Reshaping a Small Helical Binder Against Flavodoxin

The starting design is an 83-residue minibinder that lays its first and third helices against the surface loops of a bacterial flavodoxin. All structures and changes in binding described here are computed, and none has been checked by measurement.

Target sequence: MSKVAVVYWSGTGNTEAMAMAVAEGAKGKGAEVSVITAAEFSPEQVGEYSAIAFGCPSMGSEQLEESEFEPMFTACEGRLSGKNIALFGSYGWGDGEWMRSWESRCNDDGANLACESVICNEAPDDDALVACRELGASLA

Starting binder sequence: GNHYESKEEKELKKQLKQLFIELERDLRKAKSKKAMEKVYAKYLKRYEKLKEANPEHKEVLEKAAKYMGTLMKVALKRLEKAQ

Here is the predicted structure of the unmutated complex.
């Protein structure tokens, strides 16, 4: 019934594991779910989904991944006003600054952040995976 | 969170953050595995100096070394994808 996209980039697999848990959560609430990498997602696709979960790990500059995710997200921003979205990702350094900055950016774009963003240090533990499933369920 | 840090620990974390920024930038410019290994060795020397100067901050330094390894792993994966 609802169509949810999980759009992500992952370097070492940690954010990918989170993305799969998000997809599971949305599917568990009956959503039609597409799991799409940043390289495969285009701004024209934004309107096809009732909600989008975006996933990207913190990089060395505590910013979004620069070569694939950032260009995709920037291209989508003009279409995010009023859009139901949620954010997730892992980090290896810091305390979540990239996510706080990313949330601020989404608010400036006029997006509707449907729930608390999910972050975890390195590989997601069981609690992080539960939170990812809850994030996905909130978008269904 | 709300975390209490010494002035020395804050300065070390700032230096490590600058090291990571420069490492990631230089790894992105490297066009071969051999070039990336040379870049990584350069930054390992800088890391070792920070480690020697800050023996009381073992946990921070261990996390930093692990993160340097993660940046290298991502760079190598990107190189493989481009070939």
């Amino acid at each position: 019934m609802s169509k949810v996209a999980v759009v992500y980039w992952s370097g070492t697999g940690n954010t990918e594991a989170m993305a799969m848990a998000v997809a599971e959560g949305a599917k568990g609430k009956g959503a039609e779910v597409s799991v799409i990498t940043a390289a495969e997602f285009s701004p024209e696709q934004v309107g096809e989904y009732s909600a989008i979960a975006f996933g990207c790990p913190s990089m060395g500059s505590e910013q979004l991944e620069e070569s694939e995710f950032e260009p995709m997200f920037t291209a989508c921003e003009g279409r995010l006003s009023g859009k139901n979205i949620a954010l997730f990702g892992s980090y290896g350094w810091g305390d979540g600054e990239w996510m706080r900055s990313w949330e601020s950016r989404c608010n400036d774009d006029g997006a509707n952040l449907a729930c608390e963003s999910v972050i975890c240090n390195e590989a997601p533990d069981d609690d992080a995976l539960v939170a990812c499933r809850e994030l996905g369920a909130s978008l269904a | 969170g709300n975390h209490y840090e010494s002035k020395e620990e804050k300065e070390l974390k700032k230096q490590l953050k600058q090291l990571f920024i420069e490492l990631e930038r230089d790894l992105r410019k490297a066009k071969s595995k051999k070039a990336m290994e040379k870049v990584y060795a350069k930054y390992l020397k800088r890391y070792e100096k920070l480690k020697e100067a800050n023996p009381e901050h073992k946990e921070v330094l261990e996390k930093a070394a692990k993160y340097m390894g993660t940046l290298m792993k991502v760079a190598l994966k990107r190189l493989e994808k481009a070939q």

The binder's Lys13, Leu16, Phe20, Ala64 and Tyr67 gather around the target's Trp93, while its Val74 rests on the target's Trp9 and Gly11. Around these contacts, basic binder side chains pair with target glutamates. Each mutant is made from the best design so far and compared with it.

The first mutant changes phenylalanine 20 to glutamine and lysine 66 to arginine. Phe20 packs on the target's Trp93, and Lys66 forms a salt bridge with the target's Glu122. If you make these mutations, predicted binding goes down. No reliable pose emerges. Arginine keeps the charge, so the lost aromatic ring is the likelier cause.

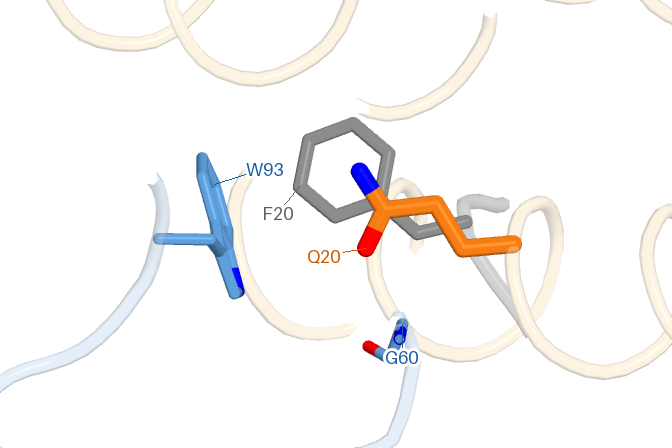
Phenylalanine 20 to glutamine near the target's Gly60 and Trp93, with the old side chain gray, the new one orange and target residues blue. The close-ups each come from a single predicted structure, whose polar contacts are dashed; the discussion ignores those that don't recur across predictions.

The next pairs phenylalanine 20 to tyrosine, again beside the target's Trp93, with arginine 28 to alanine, at a salt bridge to the target's Glu66. With these engineered in, the target is expected to find the binder a far looser partner. The pose is uncertain. An added hydroxyl may fit poorly in a nonpolar contact, though the missing arginine could also matter.

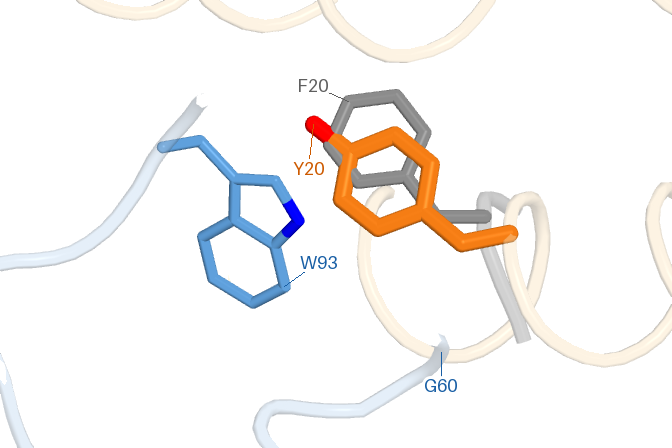
Phenylalanine 20 to tyrosine, with the target's Gly60 and Trp93.

Leucine 16 to tryptophan and alanine 64 to leucine enlarge two residues that touch the target's Trp93. It would seem that they leave predicted affinity lower. The mutant has no dependable placement, perhaps because the extra bulk crowds the target's indole ring.

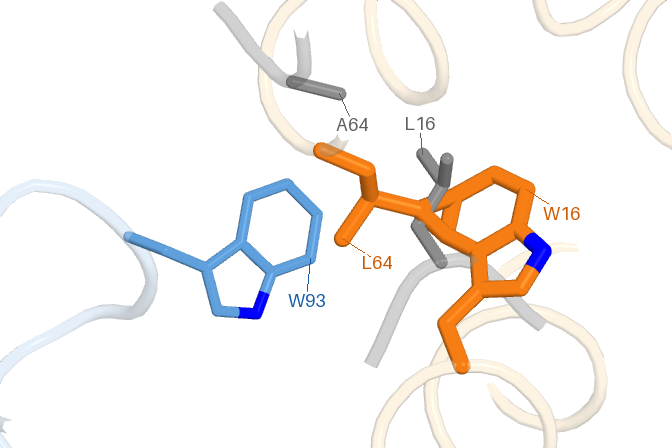
Leucine 16 to tryptophan and alanine 64 to leucine, with the target's Trp93.

Lysine 17 to valine replaces a salt-bridge partner of the target's Glu62 and Glu97, and valine 74 to alanine trims the side chain on the target's Trp9 and Gly11. Introduced together, they are a predicted setback for binding. With the pose unresolved, their effects cannot be separated.

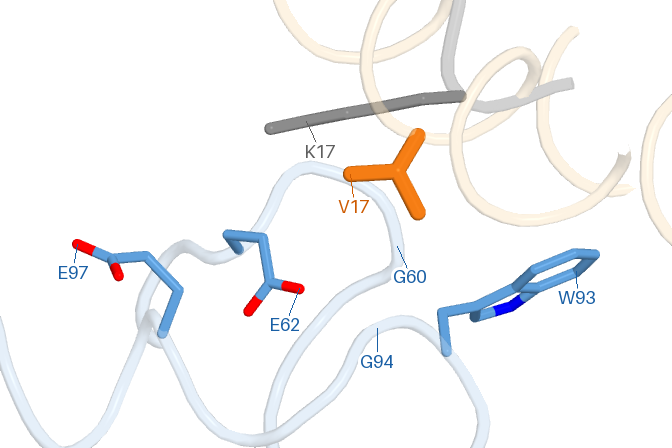
Lysine 17 to valine, with the target's Gly60, Glu62, Trp93, Gly94 and Glu97.

Phenylalanine 20 to glutamate and lysine 66 to asparagine revisit the contacts with the target's Trp93 and Glu122. Provided both are present, the binder's modelled hold loosens greatly. No convincing pose remains. Putting a carboxylate in a nonpolar pocket and removing a positive charge could both be costly against this acidic target.

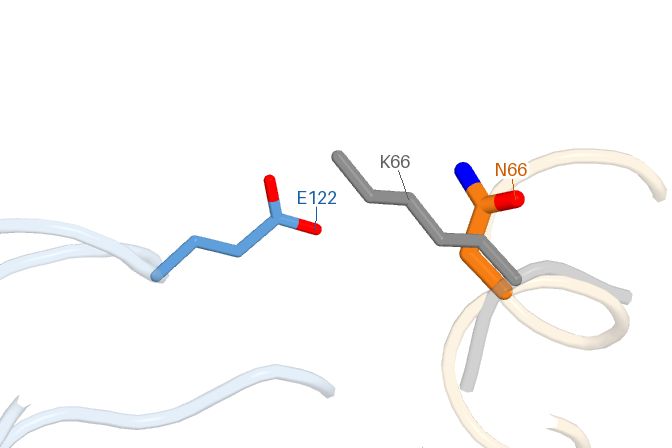
Lysine 66 to asparagine near the target's Glu122, with the mutant laid onto the earlier design's pose.

Isoleucine 21 to threonine alters a residue packed on the target's Ser61, and lysine 63 to valine alters one that only grazes the target's Trp93. If you make both, predicted binding goes up. Thr21 hydrogen-bonds to that serine and Val63 packs on the tryptophan, so each plausibly matches its neighbor better. The gain comes despite lost packing by Lys17 and Lys66, and a lost hydrogen bond from Tyr67 to the target's Met59 backbone. Both mutations are carried forward in the new best design so far.

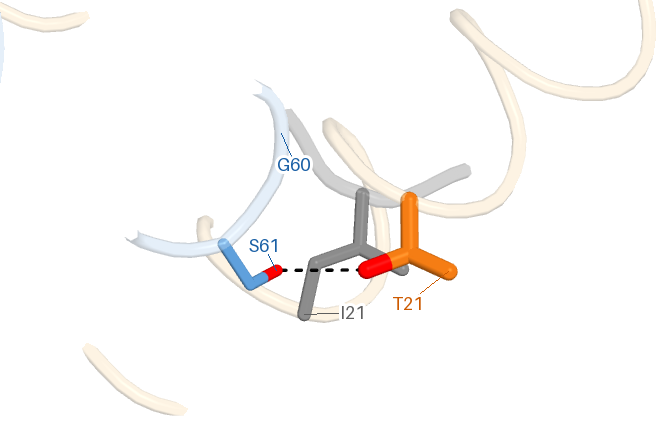
Isoleucine 21 to threonine, with the target's Gly60 and Ser61.

Next come glutamate 24 to arginine and leucine 71 to lysine. Glu24 lies near the like charge of the target's Glu66, and Leu71 brushes the target's Met59 and Gly60. The target is predicted to find this mutant a much looser partner. Its pose is unreliable. Arginine should relieve the repulsion, but its length, or a lysine buried near the methionine, may cost more.

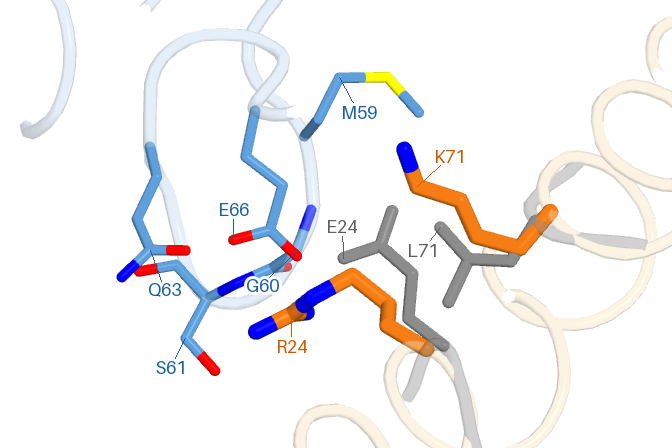
Glutamate 24 to arginine and leucine 71 to lysine on the earlier design's pose, with the target's Met59, Gly60, Ser61, Gln63 and Glu66.

Lysine 13 to glutamate changes a contact with the target's Trp93, while valine 74 to methionine changes one with the target's Trp9, Gly11 and Met59. These appear to leave computed affinity lower. Glu13 makes no lasting contact, and Met74 trades the target's Trp9 for Thr12. The binder shifts, and its Arg78 loses a salt bridge to the target's Glu65. Weaker packing on both tryptophans may be responsible.

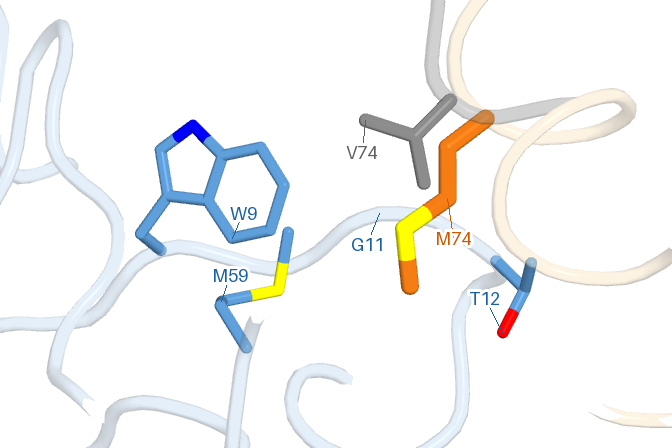
Valine 74 to methionine, with the target's Trp9, Gly11, Thr12 and Met59.

Arginine 28 to lysine modifies the salt bridge to the target's Glu66, and alanine 64 to lysine replaces a methyl group now just touching the target's Trp93. Together they are a large predicted setback. No trustworthy pose is found. The first mutation conserves charge, so suspicion falls on the long, charged chain at position 64.

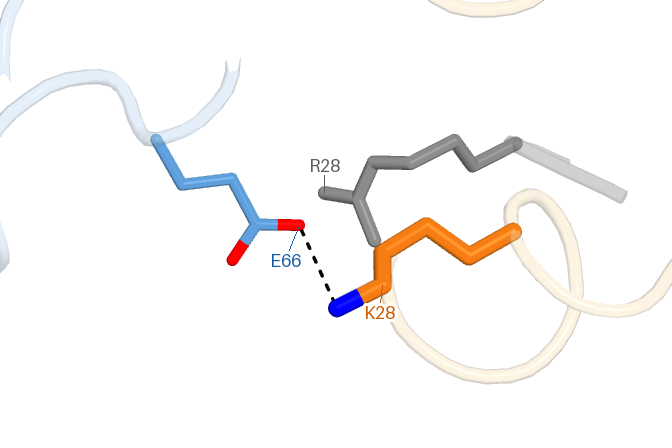
Arginine 28 to lysine, with the target's Glu66.

Arginine 28 to leucine and arginine 78 to glutamine replace the partners of the target's Glu66 and Glu65, respectively. With both present, the modelled hold stays about the same, and neither is kept. Leu28 has no stable contact, and Gln78 only skims the target's Trp9, Glu65, Ser67 and Glu68. These salt bridges seem dispensable, perhaps because water competes for exposed charges. That points to Tyr20 and Lys64 as the trouble in the earlier mutants involving position 28.

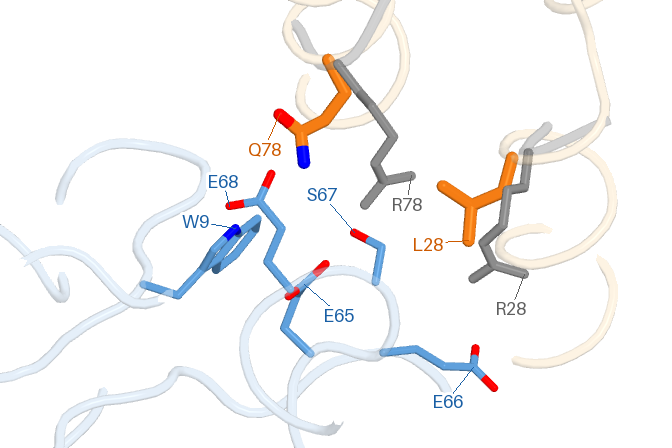
Arginine 78 to glutamine and arginine 28 to leucine, with the target's Trp9 and Glu65 through Glu68.

Glutamate 24 to aspartate shortens the acid near the target's Glu66, and valine 74 to alanine shortens the residue on the target's Trp9, Gly11 and Met59. If you make this pair, predicted binding falls sharply. The pose is undefined, but alanine probably cannot fill the space that valine occupies.

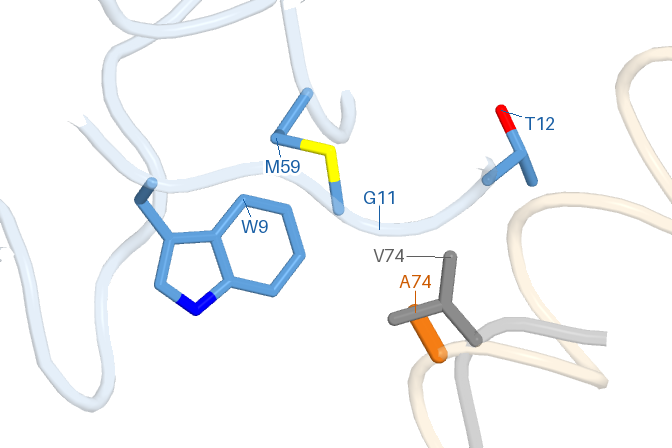
Valine 74 to alanine, with the target's Trp9, Gly11, Thr12 and Met59.

Valine 74 to alanine is then combined with alanine 65 to leucine, at a position with no steady contact. The target is expected to find this a far looser partner, again without a clear pose. Ala74 has now fared poorly in three combinations, which implicates it without isolating it.

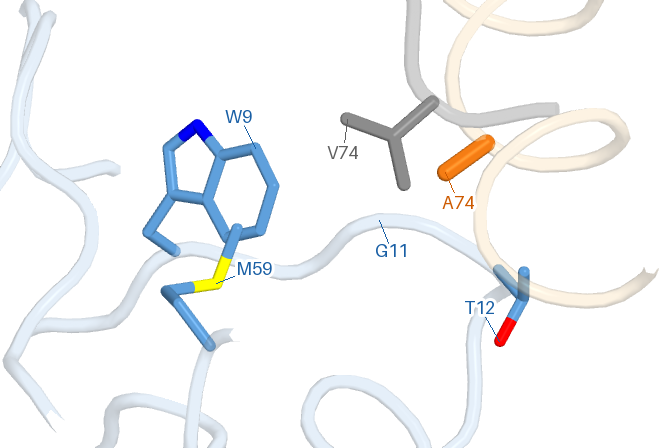
Valine 74 to alanine in this mutant, beside the target's Trp9, Gly11, Thr12 and Met59.

Glutamate 48 to isoleucine falls in the second helix, which is off the interface at this position, and valine 63 to lysine restores the original residue beside the target's Trp93. The pair would seem to leave predicted affinity lower. Ile48 makes no steady contact, while Lys63 still packs on the tryptophan. The contacts explain little, but the result fits a preference for valine at position 63.

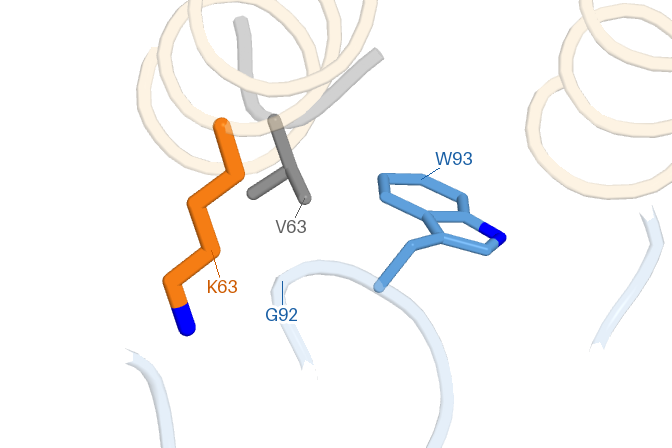
Valine 63 to lysine, with the target's Gly92 and Trp93.

Leucine 16 to phenylalanine comes with lysine 17 to leucine. Leu16 now lightly touches the target's Trp93, while Lys17 makes a backbone hydrogen bond with the target's Ser61 and a salt bridge with its Glu97. Introduced into this binder, the mutations are a severe predicted setback. No firm pose results. As with tryptophan, a ring at position 16 may be too bulky, and branching at 17 may also fit badly.

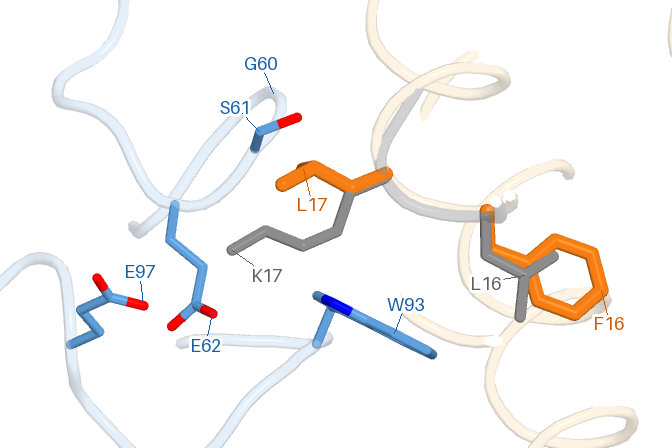
Lysine 17 to leucine and leucine 16 to phenylalanine on the earlier design's pose, with the target's Gly60, Ser61, Glu62, Trp93 and Glu97.

Arginine 28 to glutamate and valine 63 to glutamate change the residues facing the target's Glu66 and Trp93. Provided both are present, the computed hold loosens markedly. The binder cannot be placed with confidence. Glu28 would probably be repelled, a harsher change than losing a salt bridge, and Glu63 would put charge against a nonpolar surface.

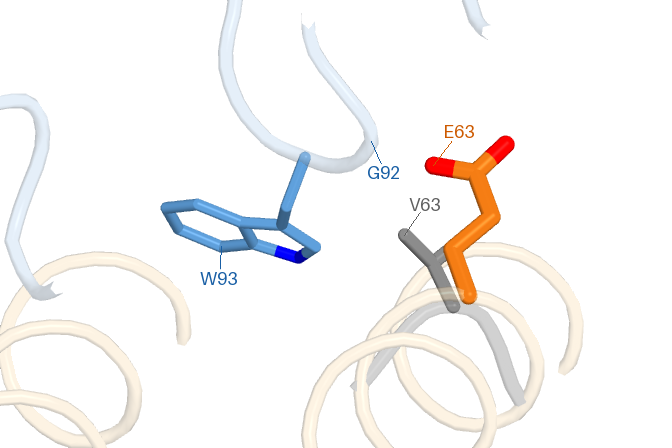
Valine 63 to glutamate, with the target's Gly92 and Trp93.

Lysine 13 to arginine and valine 63 to isoleucine are conservative mutations of residues packed on the target's Trp93. If you make them, predicted binding goes down. Ile63 keeps its contact, but Arg13 scarcely reaches the ring, and Val74 loses the target's Met59. Even modest enlargement here may disturb how the helices sit.

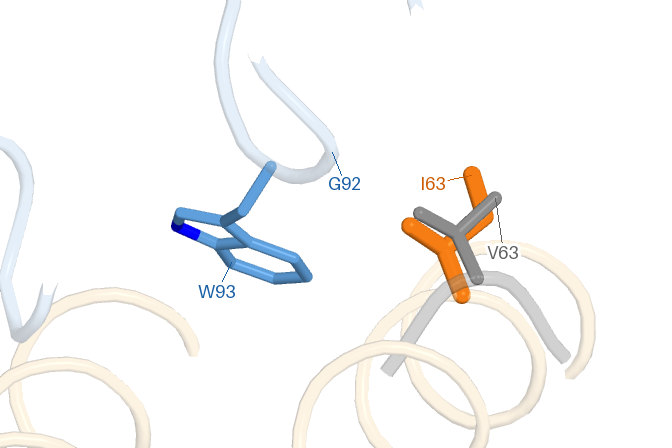
Valine 63 to isoleucine, with the target's Gly92 and Trp93.

Lysine 17 to glycine removes the side chain paired with the target's Glu97. Tyrosine 67 to phenylalanine alters a residue that hydrogen-bonds to the target's Gly60 backbone and packs on its Gly92 and Trp93. The target is predicted to find this mutant a far tighter partner. Gly17 just brushes the target's Gly60 and Ser61, while Phe67 keeps the ring's packing and adds the target's Met59. The binder's Phe20 gains contact with the target's Gly60, and its Glu24 with Met59, although Val74 loses that methionine. Thr21 switches its hydrogen bond to the backbone of the target's Ser61.

Removing a side chain and a hydroxyl may let this target loop nestle closer, which valine or leucine at position 17 might not allow. Neither mutation can take sole credit, and both join the best design so far.

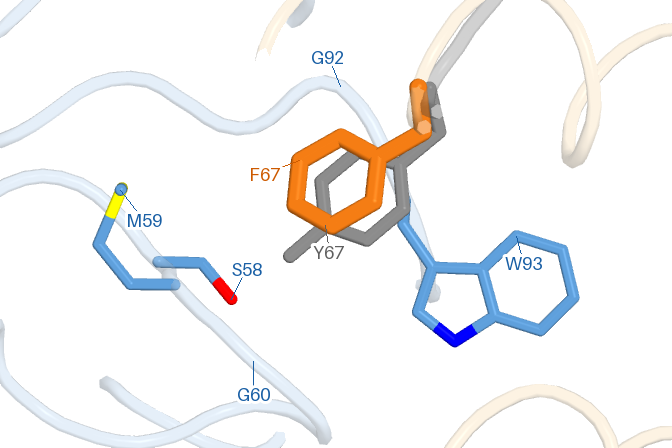
Tyrosine 67 to phenylalanine, with the target's Ser58, Met59, Gly60, Gly92 and Trp93.

Valine 63 to methionine lengthens a residue on the target's Trp93, and leucine 71 to tryptophan enlarges one that grazes the target's Met59. They appear to leave predicted affinity far lower. Trp71 packs on the target's Trp9, Gly11 and Met59, but Met63 hardly touches Trp93. Val74 gains the target's Thr12 while losing Trp9, and the binder's Glu24 and Arg78 lose their contacts with Met59 and Glu65. The large ring may displace its neighbors, so new contacts need not mean a better fit.

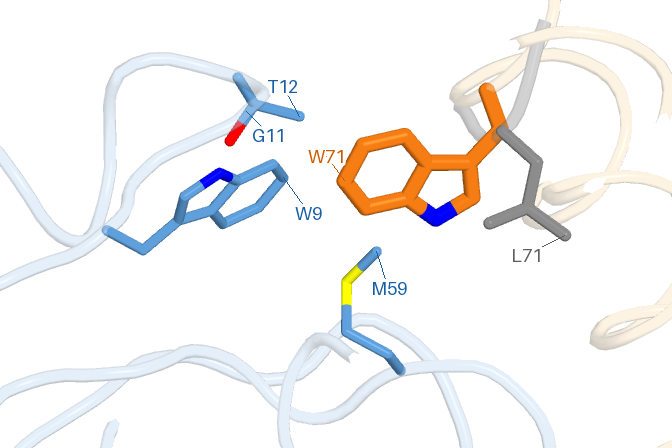
Leucine 71 to tryptophan, with the target's Trp9, Gly11, Thr12 and Met59.

The best design overall carries lysine 17 to glycine, isoleucine 21 to threonine, lysine 63 to valine and tyrosine 67 to phenylalanine. Its interface is modelled with confidence, and it is predicted to bind far better than the start.

Final binder sequence: GNHYESKEEKELKKQLGQLFTELERDLRKAKSKKAMEKVYAKYLKRYEKLKEANPEHKEVLEVAAKFMGTLMKVALKRLEKAQ

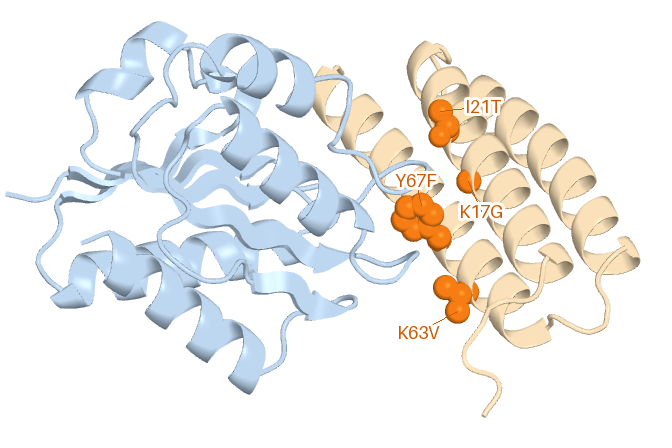
The final complex, with the target pale blue, the binder pale orange and side chains that differ from the start as orange spheres.

The predictions favor a snug, largely nonpolar pocket for the target's Trp93: phenylalanines at binder positions 20 and 67, compact Val60, Val63 and Ala64, Leu16, and the hydrocarbon stem of Lys13. Against the target's Met59 to Ser61 loop, they favor glycine at 17 and a hydrogen-bonding threonine at 21, with Glu24 and Leu71 left alone. At the target's Trp9 and Gly11, they favor valine at 74 over shorter or longer side chains. The binder's Arg25 and Arg78 pair with the target's Glu66 and Glu65, but the rim salt bridges tested seem less important than shape. Since mutations came in pairs, each preference is an inference. Taken together, the predictions argue against extra bulk at 16, 63, 64 and 71, polar replacements for Phe20, and new negative charge facing this acidic surface.